# Shaping a minibinder around an exposed loop

A protruding loop poses an awkward chemical problem: its oily side chains need shelter from water, while its backbone and polar neighbors need hydrogen-bond partners. Here the loop ran from Asn68 to Pro74 of an MD-2-related lipid-recognition domain-containing protein from a viral metagenome.

Target sequence: MNILLILAAYLVDASVTDCSNGASLFKLSSMKFSPDPPVRGQNSTLSLSMNVPSVITGGTAKYSATYNFIPLAPTTEDLCGVVPSGCPIPVGELDTISTYPMDGSLRGSLTFQIEWKDLQDQQLLCVNVKTRL

Starting binder, a helical chain of 81 residues: GMDLEEFLKWLAKQVAGIDEDEFRKLYKIADKDALQKFYDEVQSGNFDVDEVVEEFAEKMNNDPEVIEQFKAALEKYKELQ

Here is the predicted structure of the unmutated complex.
Amino acid sequence: MNILLILAAYLVDASVTDCSNGASLFKLSSMKFSPDPPVRGQNSTLSLSMNVPSVITGGTAKYSATYNFIPLAPTTEDLCGVVPSGCPIPVGELDTISTYPMDGSLRGSLTFQIEWKDLQDQQLLCVNVKTRL
Amino acid sequence: GMDLEEFLKWLAKQVAGIDEDEFRKLYKIADKDALQKFYDEVQSGNFDVDEVVEEFAEKMNNDPEVIEQFKAALEKYKELQ
């Protein structure tokens, strides 16, 4: 097996992935989760850059998470409150920074998903974060 | 037998060493409907451990140590039923 193919397989296990399978309206250009690995008791940040191809007047941001085997209750927020512009979301570049507290007592695997949808339930964005605490 | 909360507390300790104080914090924000369905599937002991483990493997990041602890705990629970 080629050593470059082995390294590429390890890179596919990166902590942040696009889960849209090409279906999302917004097109991600970068995703960064920091610190990586997370430091227990410190906040972590998710920085996203994307292209918005048409004006979005509203929607939802859904957060789902699993800690080890335990699914956490999903939460839903108004999309207009999580983007810096509010709504309407203009055409063009959109950069977001989100902060996630990492409880100092937690150990093991943590996965979470962020999904944005518009008012017609069209998927705008899907991001998975897989990490260990 | 153990009820839902007692089962999950026991299982969380077996799988990840989560103590009672940590479990109580976690349980407040847990998806209790999803956990009730899980408990309903396994509470009688009449289930296939490998099938349940396979169902949860991706949720546990395919972490072999977490998976092994989860499997061992389910085997133990099944034998106690």

All structures and binding outcomes here were computed, and none was measured experimentally. Each round altered the incumbent, the best design so far, and was judged against it.

## Round 1

The binder received tyrosine in place of Leu8, which grazed target Phe69 from helix 1, and threonine in place of Ile29, which lay against target Leu72 from helix 2 and shared a backbone hydrogen bond with target Ala73.

The variant was predicted to bind far worse. Tyr8 reached target Phe69, but binder Ala12 lost it, and Thr29 kept only the backbone bond. Crowding by the tyrosine or added polarity at 29 may have been responsible.

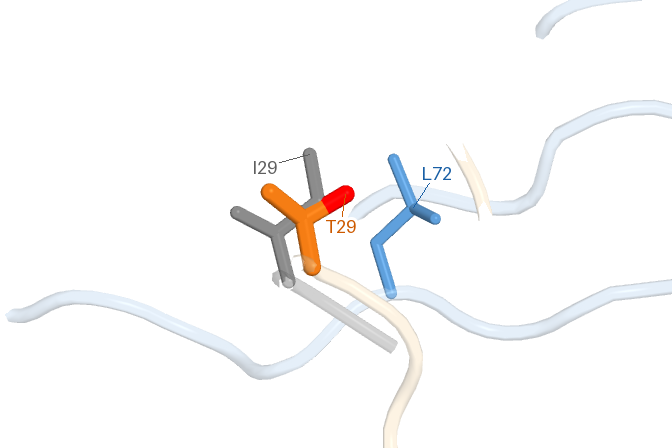
Threonine in place of Ile29 near target Leu72, with the old side chain gray, the new one orange and target residues blue. Each close-up shows one of several predicted models, with close polar atoms joined by dashes; the discussion ignores those that don't recur across predictions.

## Round 2

Isoleucine went in place of Leu11 (helix 1), valine in place of Met60 (helix 4) and leucine in place of Asp63 (loop). Leu11 had touched target Phe69, Met60 target Asn68 and Phe69, and Asp63 had formed a salt bridge with target Arg132.

This was a poorer predicted binder. Both β-branched replacements largely withdrew from target Phe69, and Leu63 exchanged the salt bridge for contact with target Ser109. New contacts between binder Asn62 and target Lys130 apparently could not compensate.

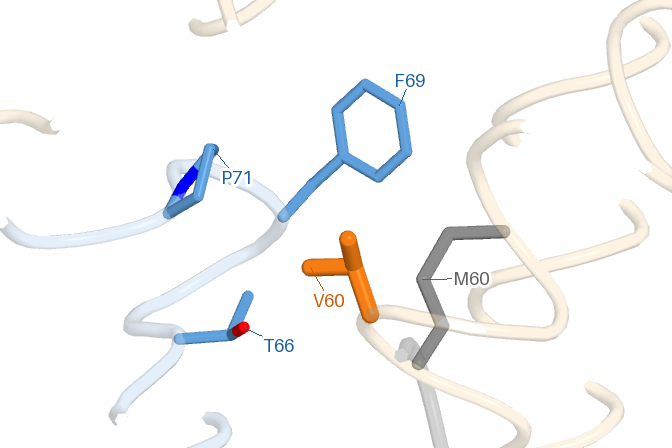
Valine in place of Met60 near target Thr66, Phe69 and Pro71, with the old binder overlaid on the new pose.

## Round 3

This round put phenylalanine in place of Leu35 (helix 3), methionine in place of Phe56 (helix 4) and tryptophan in place of Asp63. On the target, the originals had respectively rested on Pro71, brushed Phe69 and paired with Arg132.

The combination was computed to be strongly unfavorable. Phe35 spread over target Phe69, Ile70 and Pro71, and Trp63 over target Val12, Ser109, Thr131 and Arg132, while Met56 stayed marginal. Broader contact plausibly failed to repay the lost charge pair.

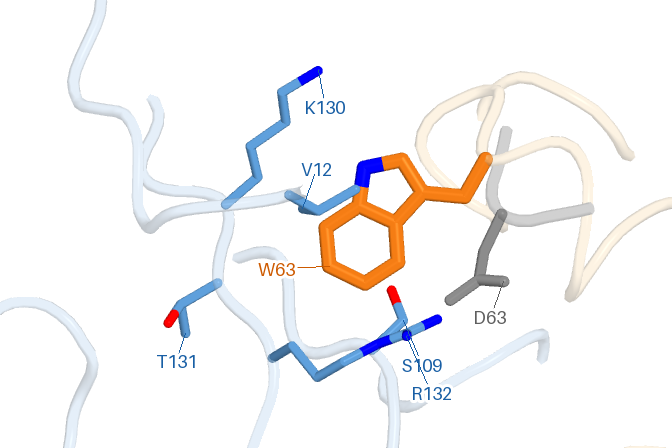
Tryptophan in place of Asp63 among target Val12, Ser109, Lys130, Thr131 and Arg132.

## Round 4

Helix 3 took isoleucine in place of Leu35, the neighbor of target Pro71, and tyrosine in place of Phe38, which skimmed target Phe69.

The design underperformed in silico. Ile35 still met the proline, but Tyr38 had no lasting target contact, and binder Ala12 slipped off target Phe69. A hydroxyl or altered branching may have disturbed the nonpolar lining around that ring.

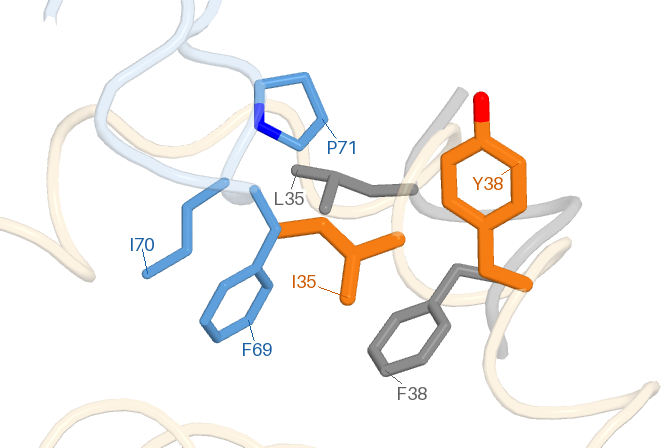
Isoleucine in place of Leu35 and tyrosine in place of Phe38, beside target Phe69, Ile70 and Pro71.

## Round 5

The changes were leucine in place of Ile18, a loop residue touching target Tyr67, and histidine in place of Phe38, at the fringe of target Phe69.

A weaker binder was expected. Leu18 preserved the tyrosine contact, whereas His38 made no consistent contact. As in round 4, a more polar ring at 38 may have suited its oily surroundings poorly.

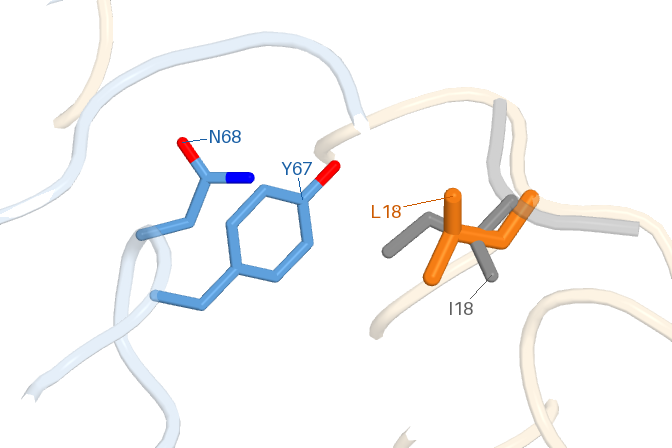
Leucine in place of Ile18 near target Tyr67 and Asn68.

## Round 6

The binder carried phenylalanine in place of Leu35, valine in place of Met60 and asparagine in place of Asp63. Their predecessors had engaged, in order, target Pro71, target Asn68 and Phe69, and target Arg132.

Predicted binding was much worse. Phe35 touched target Phe69 and Pro71, Val60 lost target Asn68, and Asn63 offered the arginine only a neutral hydrogen bond. Shorter reach and lost charge were plausible costs, though no change was isolated.

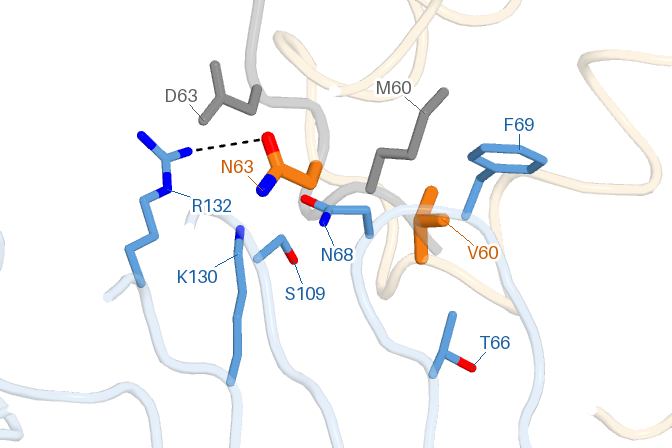
Valine in place of Met60 and asparagine in place of Asp63, near target Asn68, Phe69, Ser109 and Arg132.

## Round 7

The loop after helix 2 received glycine in place of Ala30 and glutamate in place of Asp31. Ala30 had lightly touched target residues 70–73; Asp31 had contacted target Pro71 and Leu72, bonding backbone to backbone with the proline.

The pair underperformed badly in silico. Glu31 still touched the proline, but that backbone bond vanished, as did the one between binder Ile29 and target Ala73. Glycine's flexibility or glutamate's length probably upset the loop's alignment.

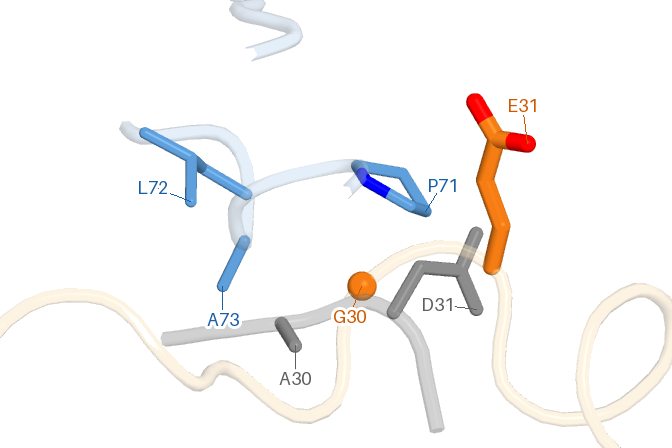
Glycine in place of Ala30 and glutamate in place of Asp31 along target Pro71, Leu72 and Ala73, with the old binder overlaid on the new pose.

## Round 8

Helix 2 took histidine in place of Glu22, which hydrogen-bonded to target Ser105, and methionine in place of Ile29, the partner of target Leu72 and Ala73.

Predicted binding was essentially unchanged, and the incumbent stayed. His22 lay against target Tyr67, Ser105 and Leu106 without the hydrogen bond. Met29 kept its backbone bond but left target Leu72, suggesting that losing this side-chain contact did not alone explain round 1.

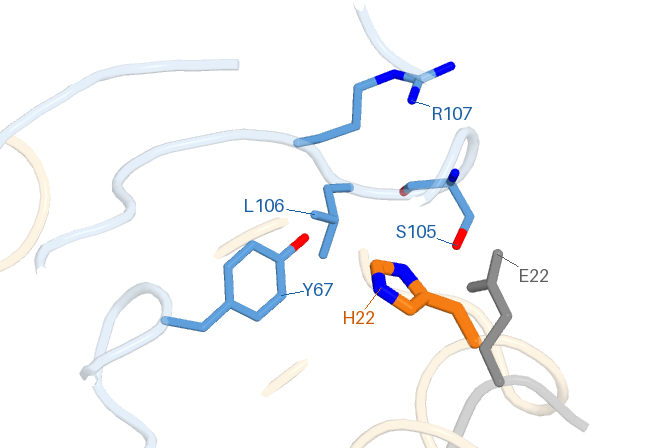
Histidine in place of Glu22 near target Tyr67, Ser105, Leu106 and Arg107.

## Round 9

Leucine went in place of Ile18, asparagine in place of Leu26 (helix 2) and phenylalanine in place of Leu35. The first two originals had shared target Tyr67, with Leu26 also covering target Ile70; Leu35 had met target Pro71.

The result was a far poorer predicted binder, with no reliable placement on the target. Contacts therefore offered no explanation, although a small amide seemed ill suited to covering nonpolar side chains.

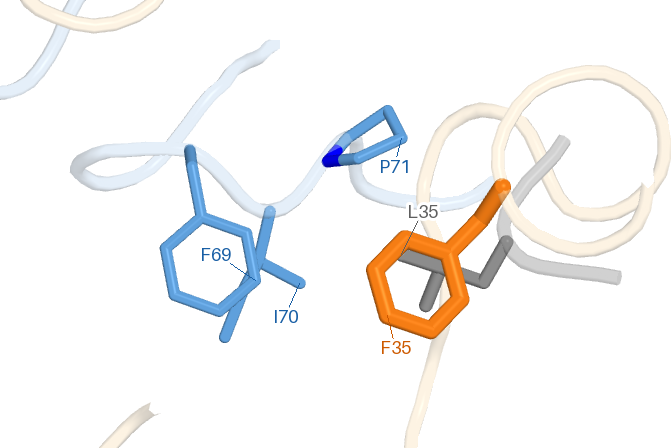
Phenylalanine in place of Leu35 near target Phe69, Ile70 and Pro71, with the variant overlaid on the incumbent's pose.

## Round 10

This round placed glutamine in place of Lys59, which grazed target Thr66, Asn68 and Thr111 from helix 4, and glycine in place of Asn61, a loop residue against target Thr111 and Lys130.

The variant was predicted to bind better and became the incumbent, carrying both changes forward. Gln59 settled against target Thr66 and made a hydrogen bond involving backbone with target Thr111; binder Met60 made another with target Ser109. Binder Glu65 reached target Arg132, while binder Glu22 lost its bond to target Ser105. Gly61 itself made little contact, so shedding bulk there, or positive charge at 59, may have let the segment seat closer.

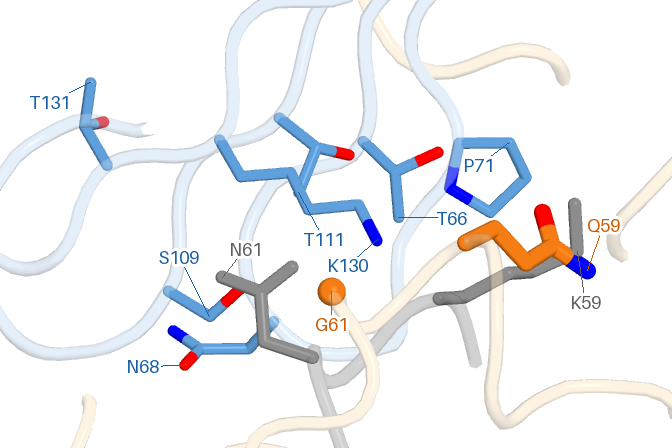
Glutamine in place of Lys59 and glycine in place of Asn61, near target Thr66, Ser109, Thr111 and Lys130.

## Round 11

The binder gained methionine in place of Leu8, methionine in place of Ala16 (loop) and aspartate in place of Ser44 (loop). Leu8 had brushed target Phe69, Ala16 had touched target Asn68, and Ser44 had no regular partner.

The design performed about equally in silico and was not kept. Met8 reached target Phe69, Met16 spanned target residues 67–69, and Asp44 stayed clear. Losses perhaps offset these gains: binder Ala12 and Ile18 left target Phe69 and Tyr67, respectively, and binder Gln59 lost its bond to target Thr111.

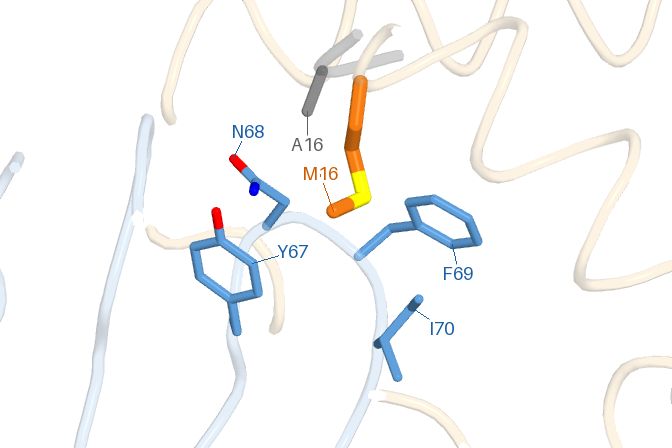
Methionine in place of Ala16 near target Tyr67, Asn68, Phe69 and Ile70.

## Round 12

Aspartate went in place of Leu11, arginine in place of Gln59 and glutamate in place of Gly61. On the target, Leu11 had covered Phe69, Gln59 had engaged Thr66 and Thr111, and Gly61 had skimmed Ser109, Thr111 and Lys130.

A much weaker binder was expected, and no dependable pose emerged. Burying a carboxylate against a phenyl ring would be costly, but any of the new charges could have contributed.

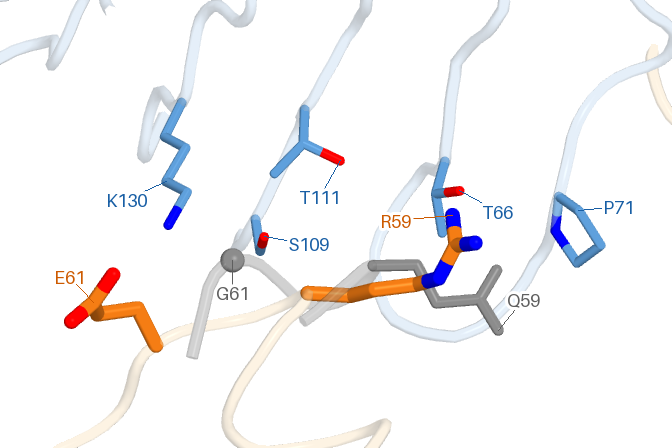
Arginine in place of Gln59 and glutamate in place of Gly61 near target Thr66, Thr111 and Lys130, with the variant overlaid on the incumbent's pose.

## Round 13

The changes were proline in place of Leu35, tyrosine in place of Phe56 and histidine in place of Gln59. Leu35 had touched target Pro71, Phe56 had no stable target contact, and Gln59 had met target Thr66 and Thr111.

Together they were computed to be highly unfavorable, and the binder's position became uncertain. Proline, lacking a backbone NH, may have distorted helix 3.

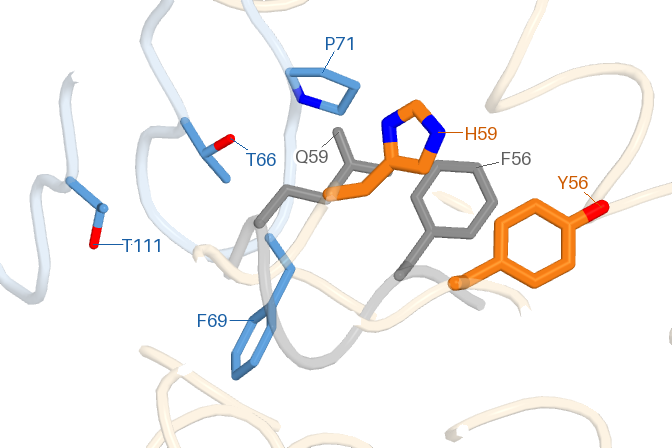
Histidine in place of Gln59 and tyrosine in place of Phe56, near target Thr66, Phe69, Pro71 and Thr111.

## Round 14

This variant had alanine in place of Leu11, tryptophan in place of Ala30 and threonine in place of Gly61. Leu11 had lain against target Phe69, while Ala30 had edged target residues 70–73 and Gly61 target Ser109, Thr111 and Lys130.

It was predicted to bind far worse, without a trustworthy docking arrangement. Alanine may have left the phenyl ring exposed, while the larger residues may have crowded both loops.

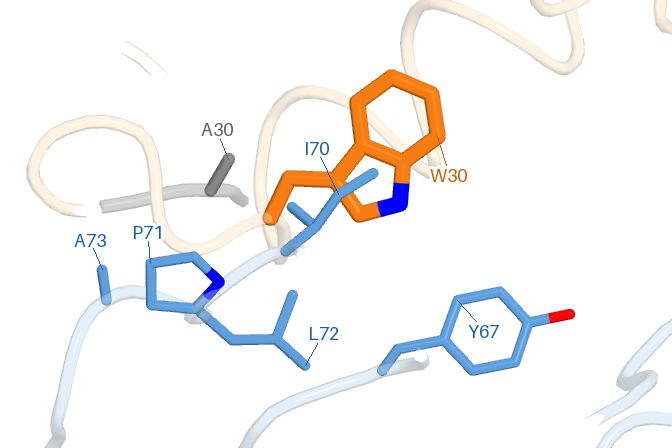
Tryptophan in place of Ala30 beside target Ile70, Pro71, Leu72 and Ala73, with the variant overlaid on the incumbent's pose.

## Round 15

Glutamine went in place of Leu26, which covered target Tyr67 and Ile70; valine in place of Ala30, beside target residues 70–73; and asparagine in place of Glu65 (helix 5), by now salt-bridged to target Arg132.

The design fell far behind in silico, with no credible pose to inspect. An amide at 26, bulk at 30 and lost charge at 65 were all possible causes.

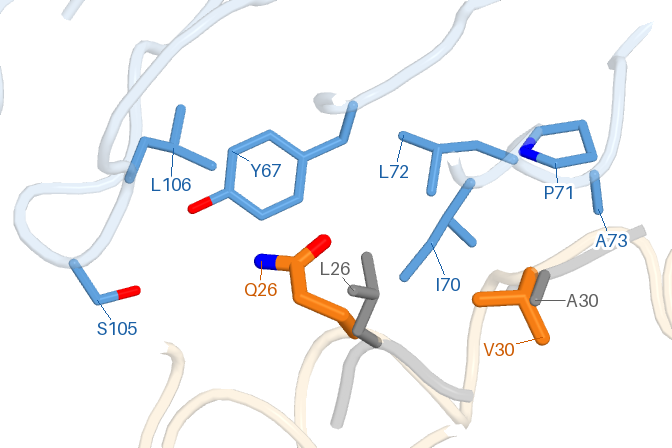
Glutamine in place of Leu26 and valine in place of Ala30, near target Tyr67, Ile70, Pro71 and Leu72.

## Round 16

The binder received methionine in place of Leu11, methionine in place of Ala16 and tyrosine in place of Leu26. On the target, the originals had touched Phe69, Asn68, and Tyr67 with Ile70, respectively.

This was expected to be a stronger binder, and all three changes were kept. Met11 held target Phe69, Met16 extended from target Asn68 to Arg107 and Gly108, and Tyr26 lay against target Tyr67 and Leu106. Binder Phe23 took over target Ile70, binder Lys25 formed a salt bridge with target Asp103, and binder Val66 reached target Gly108, although binder Asp31 left target Leu72. Wider coverage of the target's 103–108 loop likely helped, but no single change could be credited.

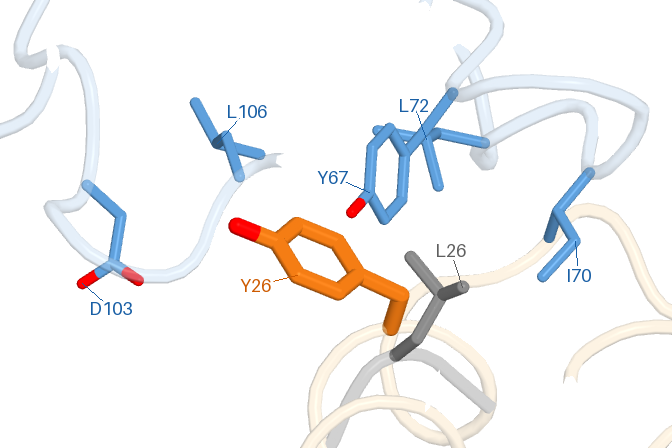
Tyrosine in place of Leu26 among target Tyr67, Ile70, Leu72, Asp103 and Leu106.

## The final design

The best design combined rounds 10 and 16. It was a far better predicted binder than the start, with a confidently modelled interface.

Final sequence: GMDLEEFLKWMAKQVMGIDEDEFRKYYKIADKDALQKFYDEVQSGNFDVDEVVEEFAEQMGNDPEVIEQFKAALEKYKELQ

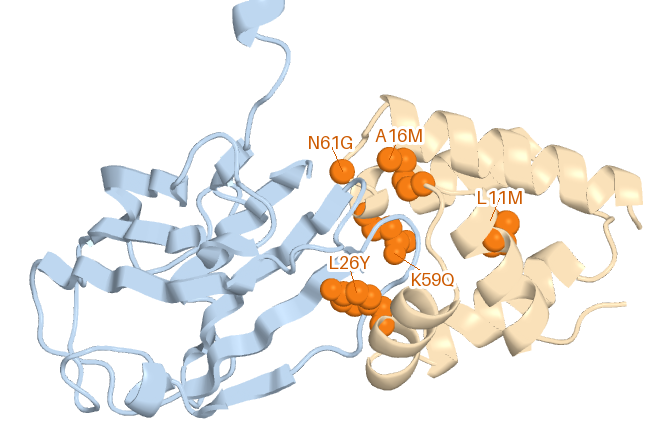
The whole complex, with the target pale blue, the binder pale orange and side chains differing from the start as orange spheres.

## What this target wants from a binder

Because changes always came in groups, these preferences are inferences. The predictions favored enclosing target Phe69 with nonpolar binder residues: Ala12, Val15, Phe38, Met60, Phe70 and methionine or leucine at 11. They favored leucine at 35 against target Pro71, and tyrosine or leucine at 26 against target Tyr67.

Around that core, they favored binder Ile29 and Asp31 pairing with the target's backbone, with alanine between them. Gln59 and Gly61 suited the segment facing target Ser109 and Thr111, and acidic residues at 63 and 65 complemented target Arg132.

Designs scored poorly in silico with short, charged or β-branched residues at binder position 11, amides at 26, more polar rings at 38, valine at 60, or any tested replacement at 30, 35 or 63. The predictions favored added bulk only where the backbone pairing and salt bridges survived.